# Reading the surface of a Deferribacter hydrolase through a minibinder

The surface covered here belongs to an alpha/beta hydrolase from Deferribacter. It consists of an exposed strand, the loops at either end, and helices on both sides. A 69-residue minibinder lays its second strand alongside the target's, with its first helix on one flank and its first strand on the other. All structures and binding outcomes here are computed predictions, with no experimental measurement behind them.

Target sequence: MKSLAKTVIFSHGKEGTPDGKKIKVLSGVAKSIGWECVSLDYRGIYDPEERVEKLKSFISSIDYEHLVLVGSSMGGYVSLSVAEHFKTNGLFLLAPAIGMKNLEYKNKYIYPENTCIEIVHGLKDNIVPVDNIIFYSKRFGVTLHLLDDGHRLLSSIDYISKLFKLFLEKIDER

Starting binder: DDDDRELVRRLRRFLDDYRRSNGDDSRAERALRRLAAILARYGPEIEVRLFKDRDDFPRFIITLRFPRD

Each candidate adds mutations to the working design, the best so far, and is compared with it. Below, residues numbered above 100 belong to the target and the rest to the binder.

## The helix and the strands

What is the predicted effect of D4V and R65F on binding? Positive. Asp4, early in the helix, only grazes the target, whereas Val4 rests against Ile134 and Phe135, a greasy patch that plausibly prefers valine to a carboxylate. On the second strand, Phe65 settles onto Thr143, which arginine hardly reached. Either mutation could be responsible, and both enter the working design.

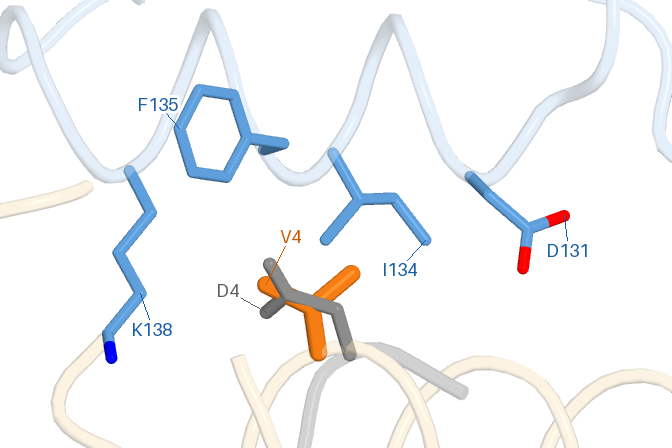
D4V near the target's Asp131, Ile134, Phe135 and Lys138, with the old side chain gray, the new one orange and target residues blue. These views use one predicted model apiece and draw its polar contacts as dashes; the description keeps to bonds found in a majority of the models.

True or false: R49K, F51Y, R59Y and F65V together are predicted to favor binding? False; they are expected to weaken it. Position 49 stays peripheral, while Tyr51, on the first strand, keeps Tyr159 but loses Leu147. On the second strand, Tyr59 trades arginine's hydrogen bonds to Ser155 and the Asp148 backbone for one to Ser156, and Val65 largely gives up Thr143. The salt bridge from Arg54 to Asp158 also goes, so the blame is hard to assign.

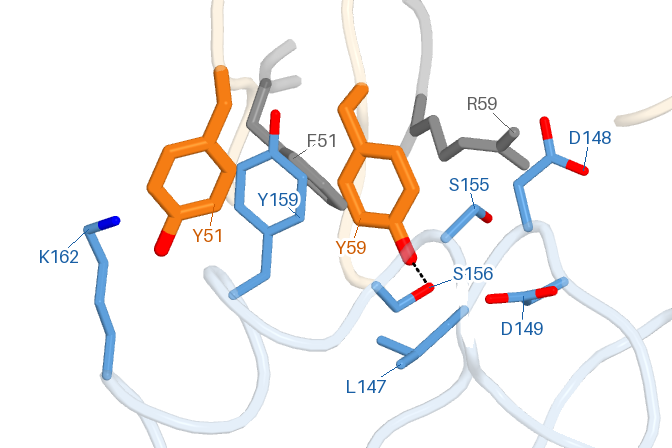
R59Y and F51Y near the target's Leu147, Asp148, Ser155, Ser156 and Tyr159.

Are Y18L and I62A a help, a hindrance or neither for predicted binding? A major hindrance. Tyr18, in the helix, had only brushed Asp148, and Ala62 keeps the second strand's backbone hydrogen bond to Leu146. Yet the helix loses contacts with Phe135, Asp131 and Leu146. Perhaps the original side chains help hold the binder in shape.

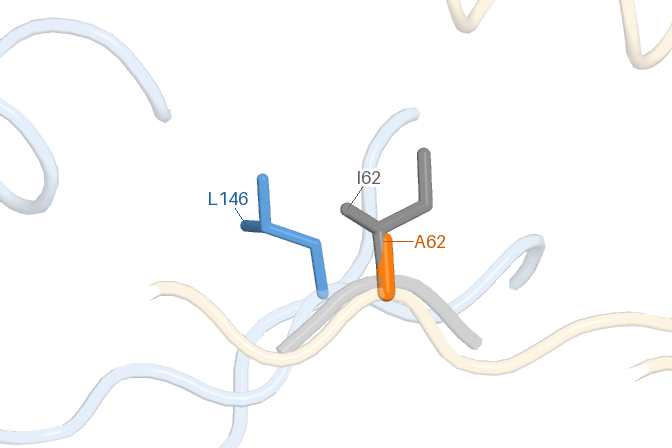
I62A beside the target's Leu146.

## The strand beside the target's Leu147 and Asp148

Is the binder predicted to bind better with D3E and F60Y? No, worse. Asp3, in the helix, forms a salt bridge with Lys138 that the longer glutamate fails to keep. Tyr60 lies against Leu123 and Asp148 as phenylalanine did, but its backbone hydrogen bond to Asp148 disappears. Arg12 loses its salt bridge to Asp131 as well.

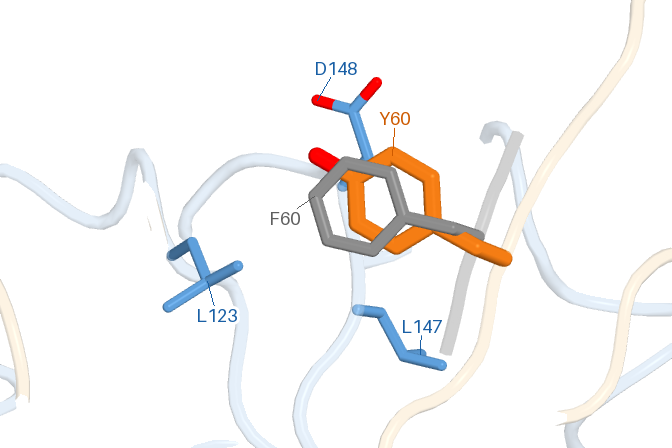
F60Y with the target's Leu123, Leu147 and Asp148.

If we make R19Q and I61V, do we lose predicted affinity? No, we gain it. Arg19, in the helix, paired with Asp148 but also sat near the positive Lys124. Neutral glutamine gives up both the attraction and the repulsion, which may be a worthwhile trade. Val61 is smaller than isoleucine but still reaches His145, Leu147 and Tyr159. Both mutations join the working design.

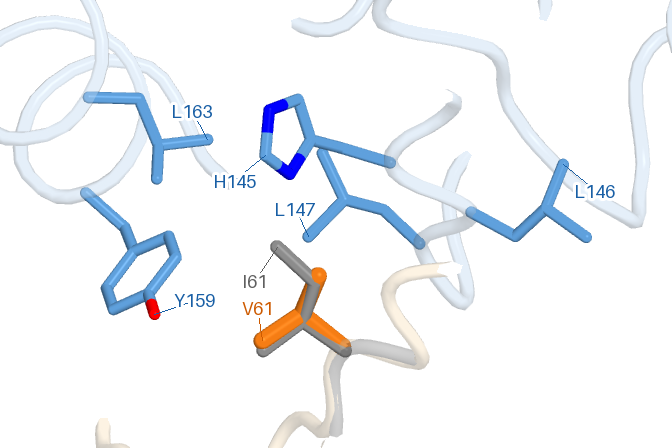
I61V among the target's His145, Leu147 and Tyr159.

Is the variant with F60Y and D69E a weaker or stronger partner in the prediction? Far weaker, it appears. The last residue has no lasting target contact in either form. Tyr60 again keeps its packing but loses backbone hydrogen bonding to Asp148, and salt bridges from Asp1 to Lys138 and Arg12 to Asp131 vanish. The strand and helix may both be less well seated.

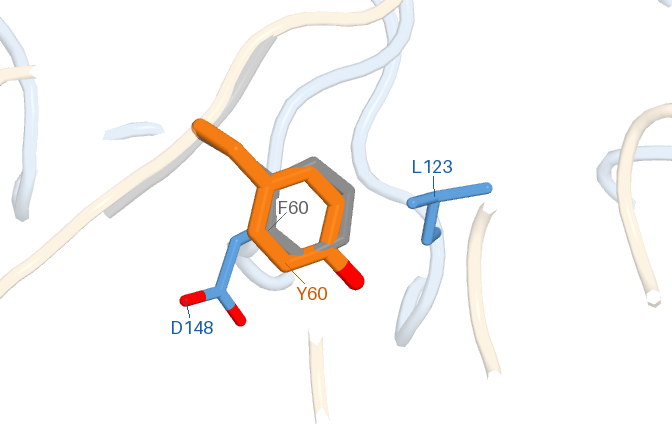
F60Y against the target's Leu123 and Asp148.

## The loops and their neighbors

What do F51M and F66Y do to predicted binding? They weaken it. Flexible Met51 keeps Tyr159 but lets go of Leu147, and Arg54 loses Asp158. In the loop after the second strand, Tyr66 covers Ser137, Lys138 and Gly141 just as phenylalanine did. The lost contacts cast more suspicion on position 51, without clearing the tyrosine.

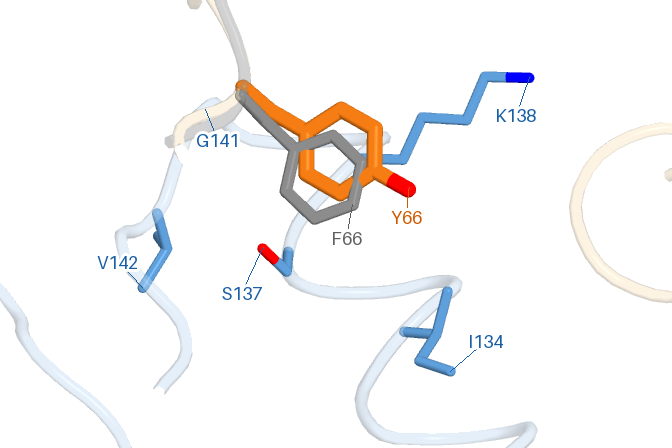
F66Y near the target's Ser137, Lys138 and Gly141.

True or false: L11T and P67Q would improve computed binding? False; it becomes much worse. Leu11 reaches from the helix to both Leu123 and Leu146, while the shorter, more polar threonine reaches only Leu123. Gln67, like the loop proline it replaces, merely skims the target. An underfilled hydrophobic patch is a plausible cause, though removing proline could also loosen the loop.

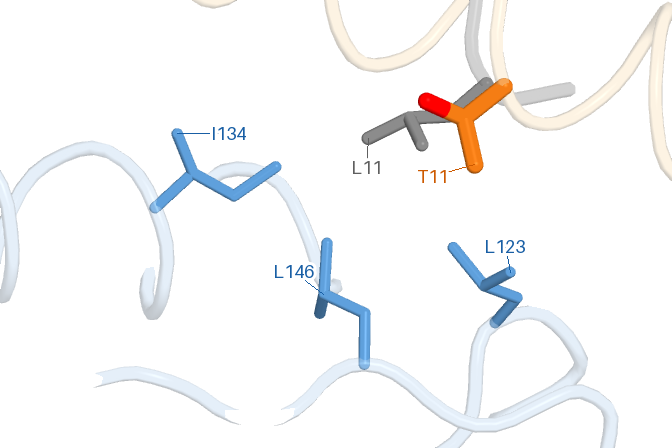
L11T near the target's Leu123, Ile134 and Leu146.

What is the predicted verdict on D53Q and R54P: help, hindrance or neither? A large hindrance. Position 53, on the first strand, is marginal before and after. Arg54, in the following loop, both packs against Asp158 and forms a salt bridge with it, whereas proline makes no lasting contact. Losing that charge pair probably matters, and proline's rigid backbone may reshape the loop too.

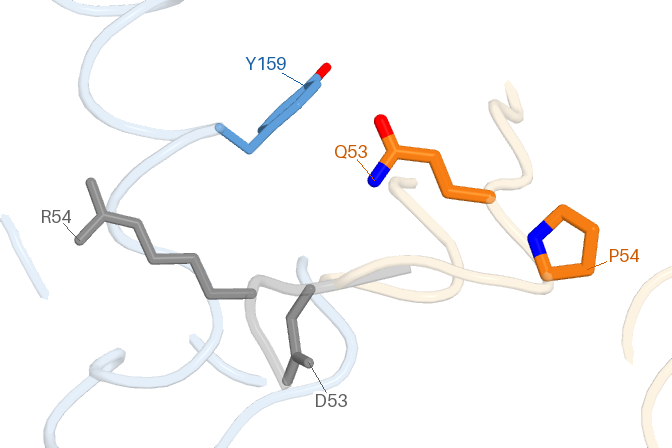
R54P and D53Q near the target's Tyr159, with the old binder overlaid on the new pose.

Do V61T and F66M give better modelled binding? No, far worse. Threonine has nearly valine's shape and adds a hydrogen bond to Tyr159, but it loses His145. Met66 touches the same three residues as phenylalanine, without the flat ring. Leu11 and Leu15 both come away from Leu123. New polar contacts, including several from Arg59, seem unable to repay the lost packing.

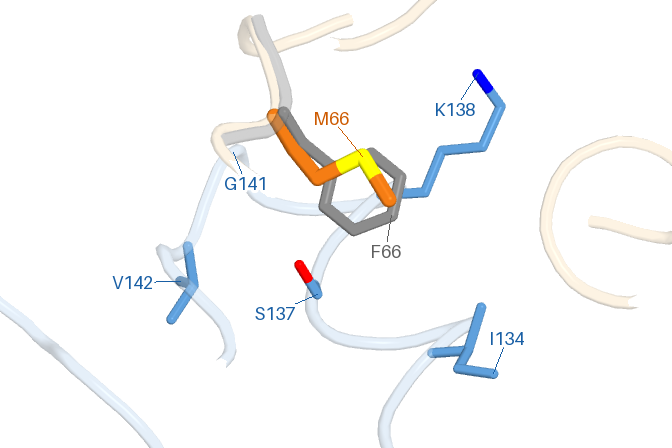
F66M beside the target's Ser137, Lys138 and Gly141.

## Along the second strand

Do L15D, D16R, F60Y and R68P cost us predicted affinity? No, they raise it. In the helix, Asp15 keeps leucine's contact with Leu123 but brings a negative charge near Asp148, and position 16 stays out of contact. In the tail, Pro68 gives up arginine's hydrogen bond to Tyr111. This time Tyr60 retains its backbone-to-backbone bond with Asp148, and Gln19 gains a hydrogen bond to the same residue.

These contacts do not fully explain the gain, but they suggest that tyrosine's fit at position 60 depends on its company. All four mutations are carried into the working design.

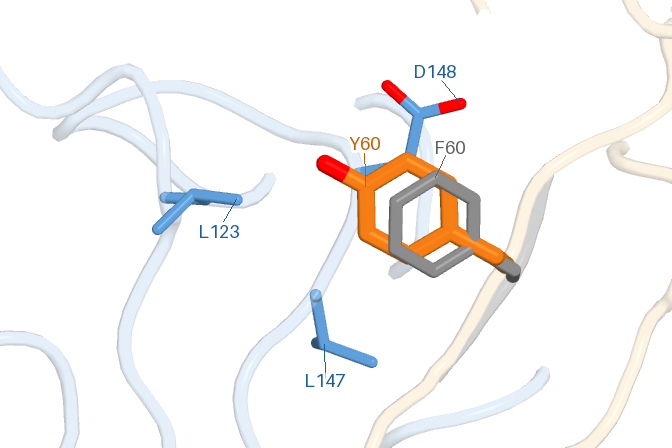
F60Y alongside the target's Leu123, Leu147 and Asp148.

Is the F51M, R59Y, V61S and F66E variant modelled as a weaker or stronger partner? Much weaker. Met51 loses Ser156, Tyr59 loses arginine's hydrogen bond to the Asp148 backbone, and small, polar Ser61 no longer reaches Leu147. Glu66 abandons the packing on Ser137 and Lys138, even though its charge might seem to suit a lysine. The interface thins at all four positions.

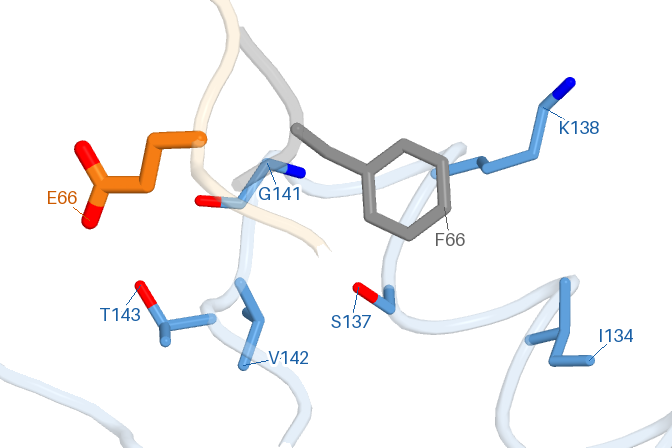
F66E near the target's Ser137, Lys138 and Gly141.

How do R59K and L64I affect predicted binding? Negatively. Lys59 keeps the charge but lacks arginine's broad hydrogen-bonding tip, and it loses both Ser155 and the bond to the Asp148 backbone. Ile64 still pairs with the backbone of Leu144 but no longer packs on Leu146, perhaps because it branches closer to the main chain.

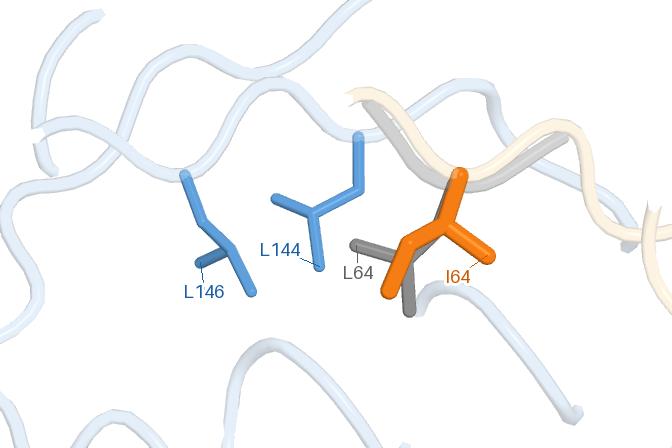
L64I beside the target's Leu144 and Leu146.

## The rim and the center

True or false: E6A and D69E should favor binding in the prediction? False; it stays about the same. Position 6, in the helix, has no stable target contact either way, and Glu69 only brushes Lys138 and Arg139. With so little at stake in these contacts, a tie is unsurprising, and the working design stays as it is.

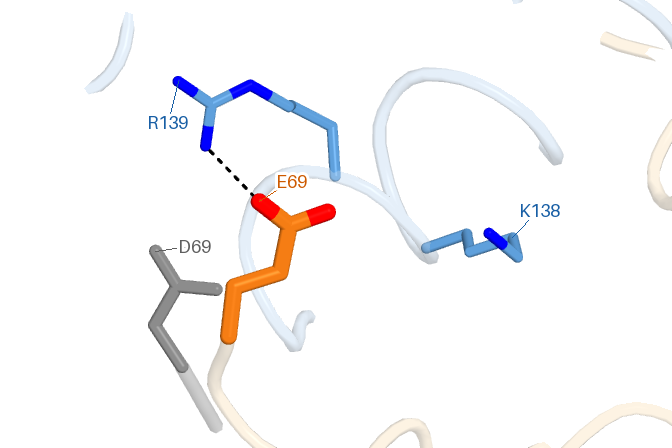
D69E near the target's Lys138 and Arg139.

Would F51L and D69E be expected to help binding, hinder it or do neither? Hinder it. Phe51 lies against Ser156 and Tyr159, while leucine only grazes Tyr159, and Arg54 again loses its salt bridge to Asp158. Glu69 remains peripheral and was tolerated in the previous candidate, so the missing ring is the likelier cause.

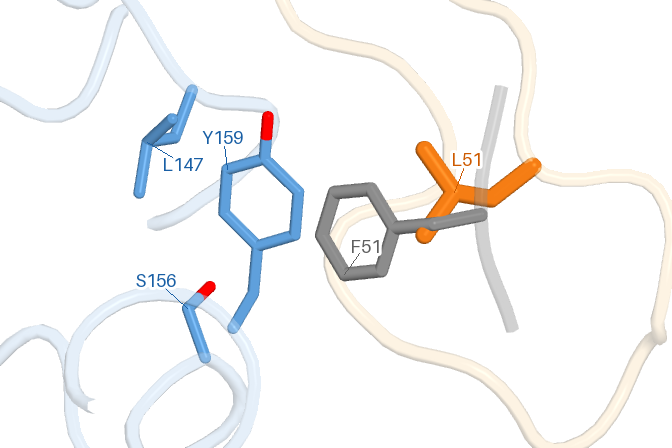
F51L near the target's Leu147, Ser156 and Tyr159.

Is predicted binding better with Y60L and L64A? No, far worse. Tyr60 covered Leu123 and Asp148, and Leu64 rested on Leu146. With both side chains reduced, the binder has no reliable predicted placement, so there are no new contacts to read. One or both may be needed to seat the strand.

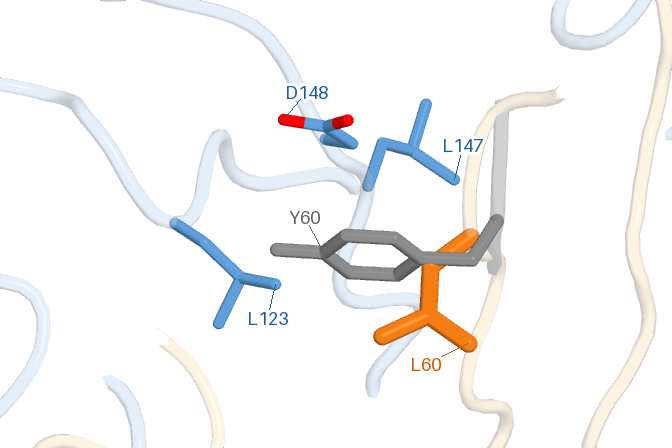
Y60L with the target's Leu123, Leu147 and Asp148.

If we make Y18I and I62L, does computed affinity fall? Yes, it falls. Ile18 loses tyrosine's faint contact with Asp148, while Leu62 preserves the backbone bond to Leu146. Elsewhere, new salt bridges appear and Gln19 loses its hydrogen bond. The contacts offer no clear explanation, though this second setback at positions 18 and 62 fits a structural role for at least one.

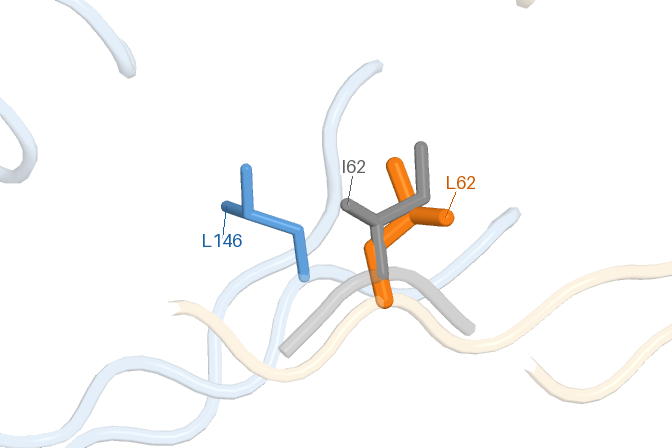
I62L next to the target's Leu146.

Do L11Y and R12E make a weaker or stronger predicted partner? A far weaker one. Tyr11 adds a hydrogen bond to the Leu123 backbone but, like threonine earlier, loses Leu146. Next to it in the helix, Glu12 turns a salt bridge with Asp131 into a meeting of two negative charges. Poorer fit and repulsion could both contribute.

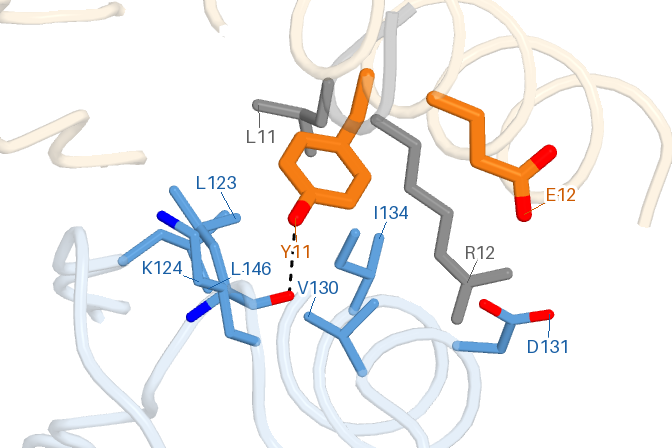
L11Y and R12E near the target's Leu123, Asp131 and Leu146.

## The whole interface

The best design overall is the candidate that added L15D, D16R, F60Y and R68P to the earlier D4V, R65F, R19Q and I61V. Its modelled interface is confident, and it is predicted to bind far better than the starting binder.

Final binder: DDDVRELVRRLRRFDRDYQRSNGDDSRAERALRRLAAILARYGPEIEVRLFKDRDDFPRYVITLFFPPD

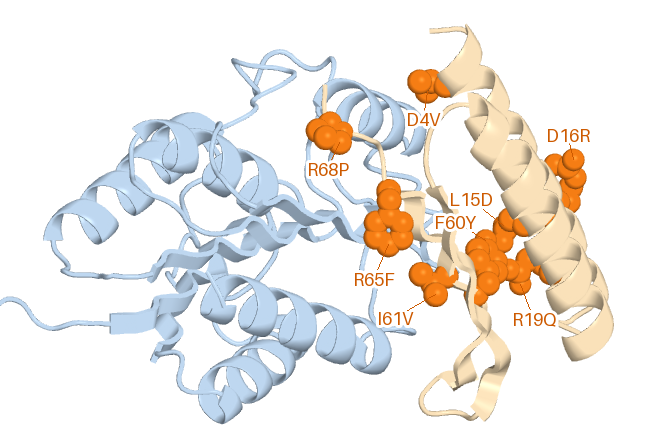
The final complex, with the target pale blue, the binder pale orange and side chains that differ from the start shown as orange spheres.

No mutation was tried alone, so advice about individual positions is inference. The predictions favor a binder strand whose backbone pairs with the target's Asp148, Leu146 and Leu144 through positions 60, 62 and 64. Around that pairing, they favor an aromatic ring at 60, a compact hydrophobic residue at 61, leucine at 64, and phenylalanine at 51, 65 and 66.

On the helix, the favored designs place valine at 4 against Ile134 and Phe135, and leucine at 11 across Leu123 and Leu146. They keep arginines at 12 and 54, paired with Asp131 and Asp158, and at 59, bonded to the Asp148 backbone. Neutral glutamine appears to suit position 19, near both Lys124 and Asp148, and Tyr18 and Ile62 seem worth preserving.

The predictions argue against shrinking the hydrophobic contacts, placing polar side chains at 11 or 61, facing Asp131 with an acid, or putting proline at 54. Even conservative swaps tend to fare poorly along the paired strand, while positions 6 and 69 appear to leave some room for change.